# Fitting a nanobody to a flavin reductase surface

A binding site that mixes charged and nonpolar groups poses a chemical problem: covering it displaces water, and any polar group buried along the way needs a new partner. This site, on a flavin reductase family protein from Komagataeibacter rhaeticus, presented arginines and acidic side chains alongside tyrosines and a proline.

Target sequence: MDKSFREAMSRLASGVCIVATDGVAGRAGATLTSVTSVTDSPGTVLLCLNRNSMSLPAILGNGVLSINILAQTHRPISDCFASPIRHEEKFRNGIWTFSTGRCPALEGSLATLQCSIASSVESGSHTVMFCTVNEIDLHDAPAQPLIYFSRGYVNNQPQT

Starting nanobody: QVQLVESGGGLVQAGGSLRLSCAASGYIDDDSYMGWFRQAPGKEREGVAAMFLSDGYKLYADSVKGRFTISRDKGKNTVYLQMDSLKPEDTATYYCAAIDAFPSSGGDEHWGQGTQVTVSS

Structure prediction before any mutation:
Amino acid sequence: MDKSFREAMSRLASGVCIVATDGVAGRAGATLTSVTSVTDSPGTVLLCLNRNSMSLPAILGNGVLSINILAQTHRPISDCFASPIRHEEKFRNGIWTFSTGRCPALEGSLATLQCSIASSVESGSHTVMFCTVNEIDLHDAPAQPLIYFSRGYVNNQPQT
Amino acid sequence: QVQLVESGGGLVQAGGSLRLSCAASGYIDDDSYMGWFRQAPGKEREGVAAMFLSDGYKLYADSVKGRFTISRDKGKNTVYLQMDSLKPEDTATYYCAAIDAFPSSGGDEHWGQGTQVTVSS
Repeated sequence: MDKSFREAMSRLASGVCIVATDGVAGRAGATLTSVTSVTDSPGTVLLCLNRNSMSLPAILGNGVLSINILAQTHRPISDCFASPIRHEEKFRNGIWTFSTGRCPALEGSLATLQCSIASSVESGSHTVMFCTVNEIDLHDAPAQPLIYFSRGYVNNQPQT
Repeated sequence: QVQLVESGGGLVQAGGSLRLSCAASGYIDDDSYMGWFRQAPGKEREGVAAMFLSDGYKLYADSVKGRFTISRDKGKNTVYLQMDSLKPEDTATYYCAAIDAFPSSGGDEHWGQGTQVTVSS
């Protein structure tokens, strides 16, 4: 079951995001693909993180997060935030804006959502968080999103 | 069950070299990172180097770039850390880790027991 389930999920092409938080519980961030829109009335998304994620205590403790929708050129930063490197060092990768009252925002993201956690539910190995979207920054986007498919990153358009 | 076993630590003089090995028993998915952390007494654990197994993409901490090299032997399910130009501040217990990168893997972490590296001046 585990192997078949993982294979099936690997065939669902997904946009790659970095979730980030900052506040009294510290600064943290993680790469994930489990972001889904729920409703636009009011703007609500959900996301899932492994209960053992090093970022989860800070995210839950701060009660706020940003969702940074990645461009193709963010691949190195995505690798960094998905790896075991410490949170302090992670934020030295990429150009991040740290503003009072906002969670860290990654420059060049297709969009950045500033969110509050409305509720959370544990489901097996993961925590599912429902997040109210409070602010949206839409950037002049590169043409290409960062995509995860078939257990790897997709090289989806010409690099010149 | 995945078990990680480190080897290759020891005592070395500044400027010297060591090569750490991490042998994995059991299955590790290609959409995982394998890498190395270190922790000195009284300090927080820090990441040193990591590799994404799917395509071999490598990450290094700034403090070790140009001196340390991570590599893999897929046939032996083993990851290596070549440590050159060692400095006393590299003294630490070095841990191997395997971390699932994305939700399809459940996000499980696996850690080795650690191997001591001591660099004398």

All structures and binding outcomes described here were computed, and none was measured in a laboratory. Residues are numbered sequentially along each chain, without an antibody numbering scheme. Every replacement was made in the nanobody, and each variant was compared with the baseline, the best design up to that point.

## Around target Asp79 and Asn50

The first variant changed Asp55 to Glu and Tyr57 to Trp in the CDR2 loop. Asp55 had formed a salt bridge with target Arg75, while Tyr57 lay against target Pro76 and Asp79. The calculation strongly disfavored the pair and found no reliable binding arrangement. The larger side chains may have crowded this patch, although neither could be blamed individually.

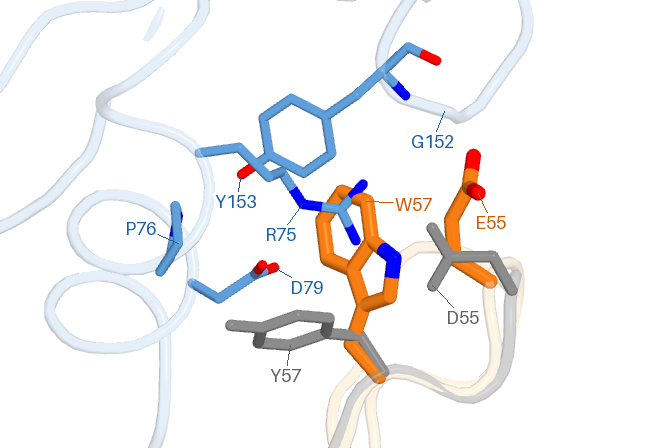
Asp55 to Glu and Tyr57 to Trp, overlaid on the baseline pose near target Arg75, Pro76 and Asp79, with old side chains gray, new ones orange and target residues blue. Here and below, any dashes link polar atoms that lie close in one sampled model; some don't hold up in repeat predictions, and the text doesn't count them.

Tyr33 to Asn altered a CDR1 residue that hydrogen-bonded to target Asp79, including its backbone, and rested against target Asp79, Ala82 and Ser83. This variant was a far poorer predicted binder. It could not be placed confidently, perhaps because a short amide cannot match the reach and surface of a phenol ring.

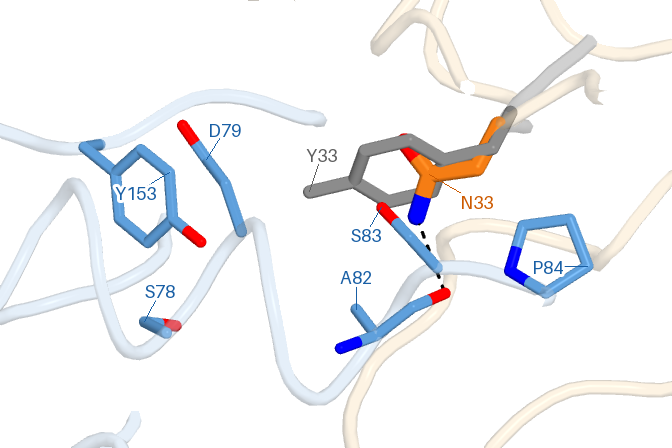
Tyr33 to Asn beside target Asp79, Ala82, Ser83 and Pro84.

In CDR3, Gly106 to Asp added a side chain where the backbone had hydrogen-bonded to target Asn50. Predicted binding was essentially unchanged, and the baseline stayed. The aspartate bonded to target Ser125 instead, while binder Asp29 lost its salt bridge to target Arg151, so gains and losses may have cancelled.

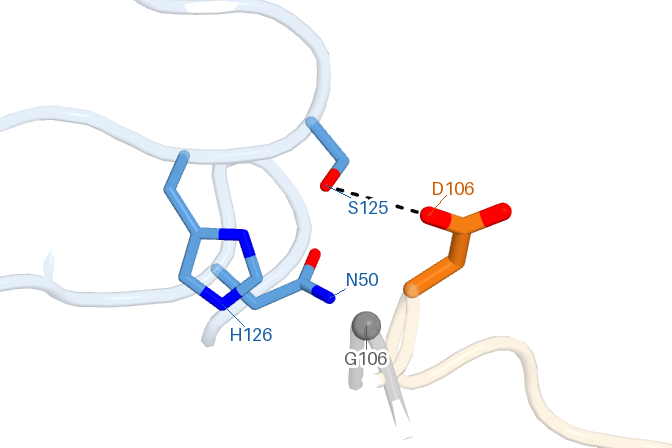
Gly106 to Asp near target Asn50, Ser125 and His126.

Phe52 to Asp came with Leu59 to Asn. In CDR2, the phenylalanine had contacted target Tyr148 and Tyr153, and the leucine target Asp79 and Ile85. Together the replacements were expected to hurt greatly. No dependable pose emerged, plausibly because polar groups are costlier to bury than the hydrophobic ones they replaced.

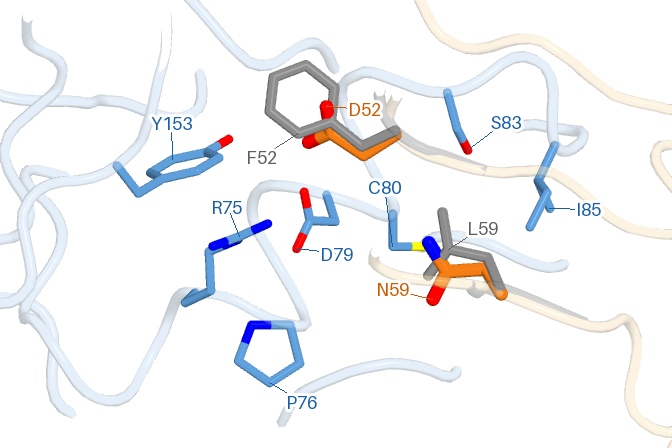
Phe52 to Asp and Leu59 to Asn, overlaid on the baseline pose near target Asp79, Ile85 and Tyr153.

## Target Ser125, Arg6 and Arg151

Asp30 to Ser and Gly107 to Asp changed a CDR1 residue without a steady partner and a CDR3 residue that only grazed target Asn50. The variant was predicted to bind more tightly and became the baseline. Ser30 brushed target Arg151, and Asp107 settled against target Ser125. The pose shifted, giving binder Asp31 a hydrogen bond to target Tyr148 while binder Tyr33 loosened its hold on target Asp79. That repositioning may explain the gain, which could not be assigned to either replacement.

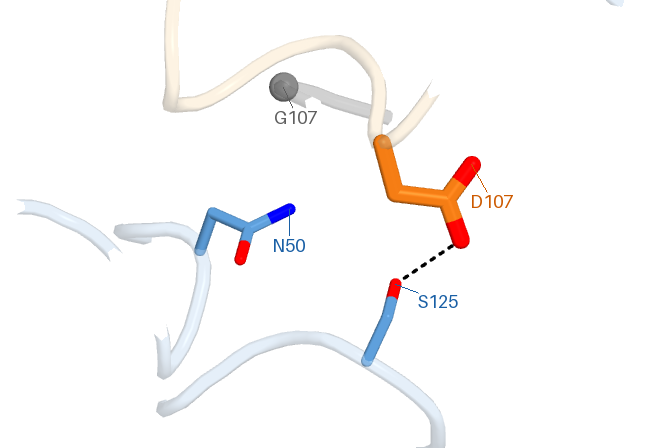
Gly107 to Asp near target Asn50 and Ser125.

Asp29 to Tyr removed a CDR1 carboxylate that paired with target Arg6 and Arg151. The calculation was indifferent, and the replacement was not kept. The ring lay against target Lys3 and Arg6, while binder Asp31 took over salt bridges to both arginines, probably compensating.

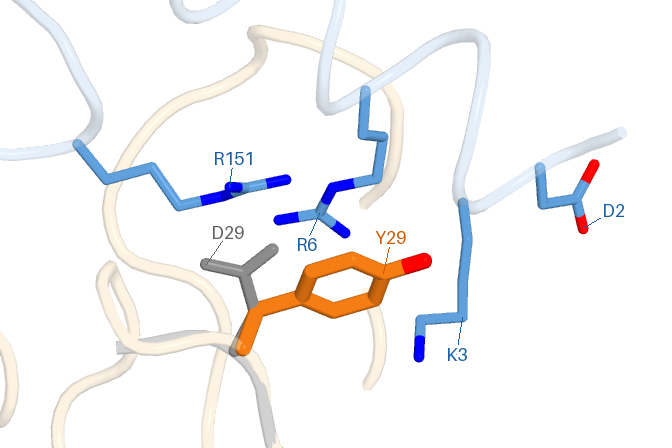
Asp29 to Tyr among target Lys3, Arg6 and Arg151.

Asp31 to Arg reversed the charge of a residue that hydrogen-bonded to target Tyr148 and also touched target Arg151. Predicted binding weakened. Arg31 bonded to the backbone of target Arg6 but brought the positive charges close together, and binder Tyr33 lost contacts. Repulsion was a likely contributor.

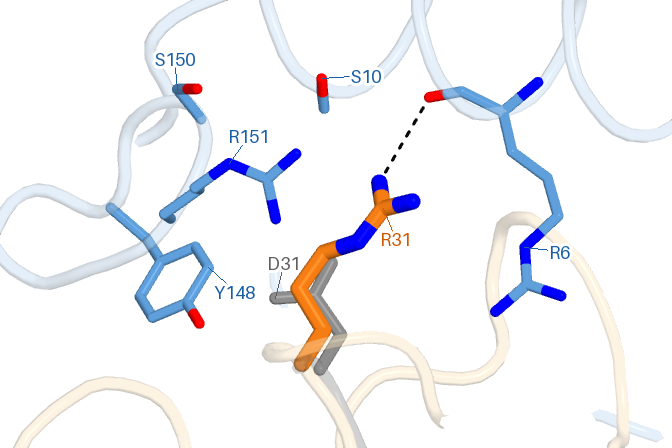
Asp31 to Arg near target Arg6, Tyr148 and Arg151.

## The CDR2 face and the CDR3 edge

Asp55 to Ser and Tyr57 to Thr shortened two side chains near target Asp79. Tyr57 had leaned on that residue, and Asp55 sat close to its negative charge while pairing with target Arg75. The calculation favored this variant, which became the baseline. Thr57 hydrogen-bonded to target Asp79, Ser55 lightly touched it, and binder Phe52 gained contact with target Asp79 and Ala82. Offering the carboxylate small hydroxyl partners and removing a like charge apparently outweighed the lost salt bridge.

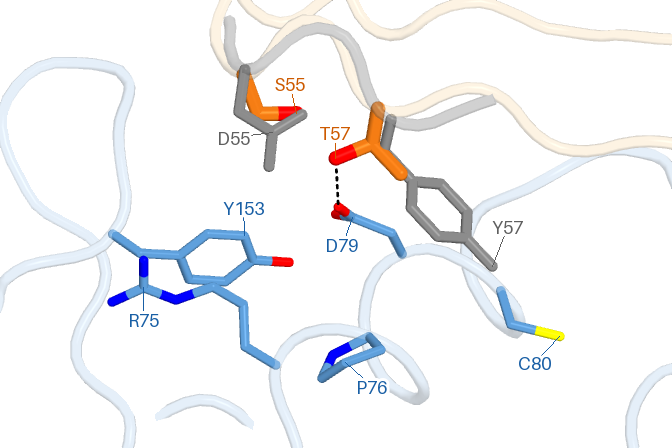
Asp55 to Ser and Tyr57 to Thr beside target Arg75, Pro76 and Asp79.

Phe52 to Asn replaced the ring now covering target Asp79, Ala82 and Ser83. The variant was predicted to bind much more weakly. Asn52 found no lasting partner, and binder Ser54 and Leu59 also lost contacts, suggesting that the ring helped seat the whole loop.

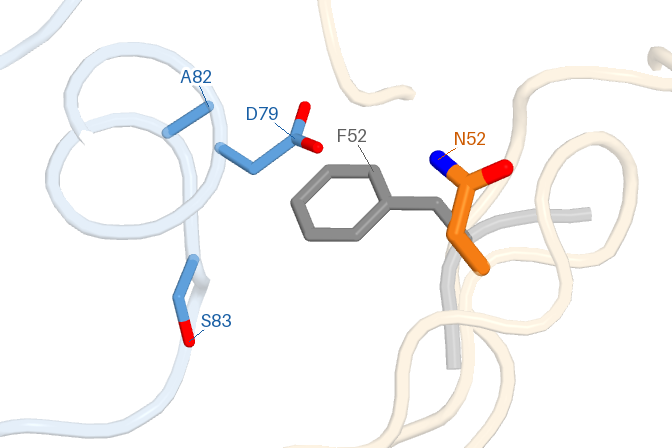
Phe52 to Asn facing target Asp79, Ala82 and Ser83.

Gly106 to Ala and Asp108 to Asn altered CDR3 residues that made, respectively, a backbone hydrogen bond to target Asn50 and a salt bridge to target Arg6. Expected binding hardly moved, so the baseline stood. Ala106 rested against target Arg6, which Asn108 only skimmed. The new contact, and relief of repulsion between binder Asp108 and target Asp2, may have offset the lost charge pairing.

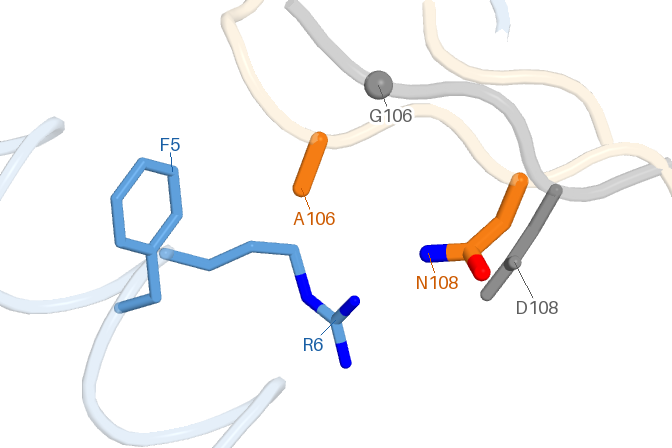
Gly106 to Ala and Asp108 to Asn near target Phe5 and Arg6.

Lys58 to Leu changed a CDR2 residue with no persistent target contact. The result was a better predicted binder and became the baseline. Leu58 had no steady partner either, and although binder Asp108 gained packing against target Arg6, the contacts did not clearly explain the improvement.

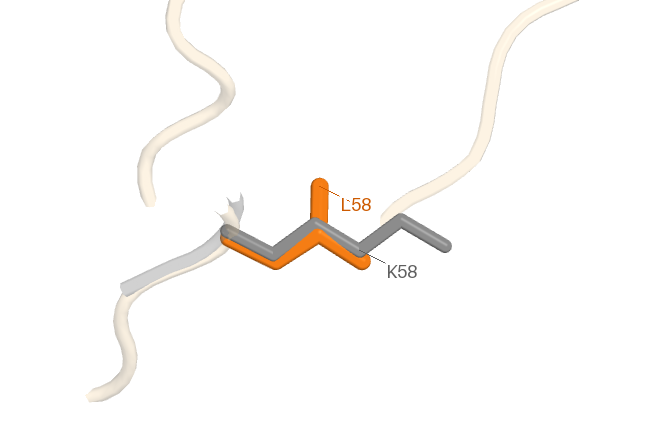
Lys58 to Leu, with no target residue close enough to draw.

## Around target Ala82 and Thr33

Tyr33 to Arg was paired with Ser104 to Ala. By now the tyrosine rested on target Pro84, while the CDR3 serine grazed target Met9 and Thr33. The combination was heavily disfavored by the calculation. Arg33 contacted target Ala82 and bonded to its backbone, Ala104 remained peripheral, and binder Ser54 and Ser55 lost hydrogen bonds. Loss of the ring was the likelier cause, given the earlier asparagine result, but was not isolated here.

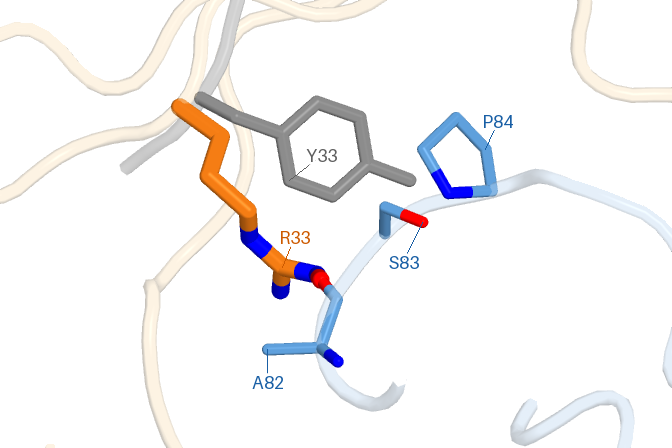
Tyr33 to Arg beside target Ala82, Ser83 and Pro84.

Phe52 to Leu and Asp108 to Gln replaced the ring over target Asp79, Ala82 and Ser83 and a salt-bridge partner of target Arg6. Predicted binding fell sharply. Leu52 made no stable contact, and Gln108 scarcely reached the arginine. Since an amide at binder position 108 had been tolerated in another pairing, the result suggested that hydrophobicity alone was insufficient at position 52.

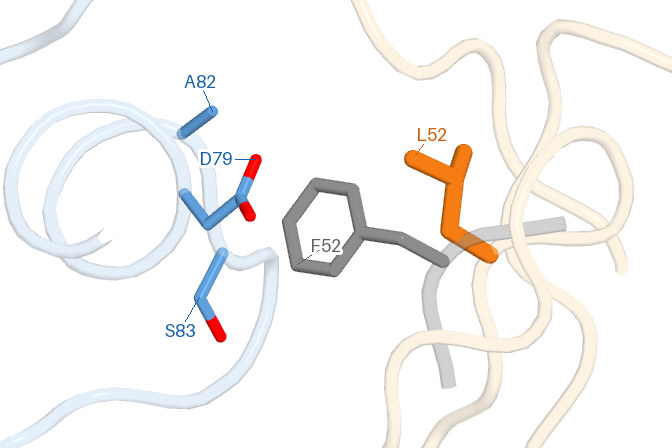
Phe52 to Leu facing target Asp79, Ala82 and Ser83.

Thr57 to Ile and Ser104 to Thr changed a hydrogen-bond partner of target Asp79 and the serine lightly touching target Met9 and Thr33. The pair was expected to hurt. Thr104 bonded to target Thr33 and contacted target Ser34, but Ile57 barely met target Asp79, and binder Ser55 lost its bond there too. Depriving that carboxylate of partners probably cost more than CDR3 gained.

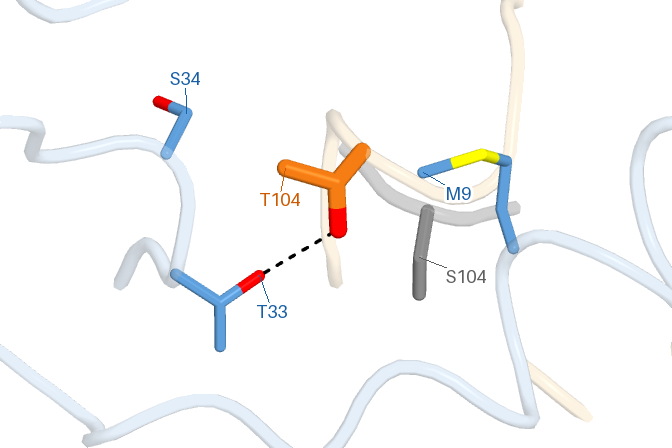
Ser104 to Thr near target Met9, Thr33 and Ser34.

Pro103 to Ser accompanied Gly106 to Asp. The proline had sat against target Leu32, and the glycine had brushed target Arg6, Asn50 and His126. Predicted binding stayed about level, and neither replacement was kept. Both new residues made only glancing contacts, including with target His126, and binder Asp107 lost its hydrogen bond to target Ser125. The lost interactions may have contributed little.

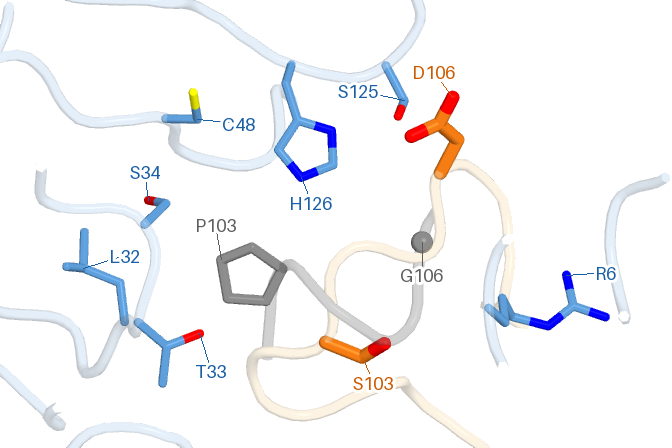
Pro103 to Ser and Gly106 to Asp near target Leu32, Ser125 and His126.

## The whole interface

The best design carried Asp30 to Ser, Asp55 to Ser, Tyr57 to Thr, Lys58 to Leu and Gly107 to Asp. It was a far better predicted binder than the starting nanobody, with a confidently modelled interface.

Final nanobody: QVQLVESGGGLVQAGGSLRLSCAASGYIDSDSYMGWFRQAPGKEREGVAAMFLSSGTLLYADSVKGRFTISRDKGKNTVYLQMDSLKPEDTATYYCAAIDAFPSSGDDEHWGQGTQVTVSS

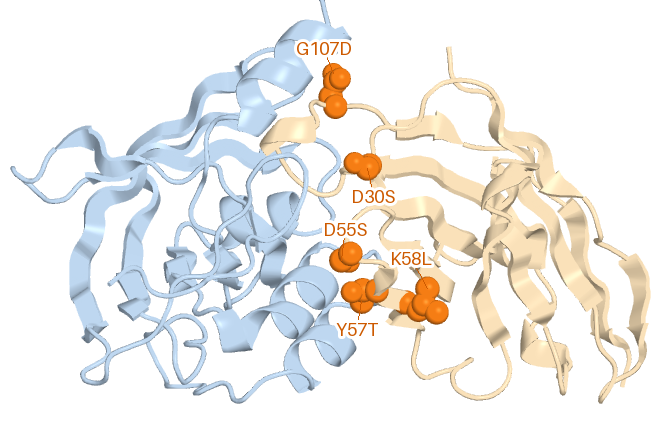
The final complex, with the target pale blue, the binder pale orange and side chains that differ from the start as orange spheres.

The predictions favored aromatic rings at binder positions 33 and 52, covering target Pro84 and the adjacent Asp79, Ala82 and Ser83, with small hydroxyl side chains at binder positions 55 and 57 bonding to target Asp79. They also favored leucine at binder position 58, the Ser30 and Asp107 pair, and keeping Asp31 beside target Tyr148 and Arg151. Binder Phe102 contacted target Thr31, Tyr148 and Tyr153 but was never varied, while binder positions 29, 103 and 106 appeared tolerant. The changes to avoid, by these calculations, were removing either ring at 33 or 52, placing positive charge at 31, enlarging 55 and 57 together, and probably withdrawing hydrogen-bond donors from target Asp79.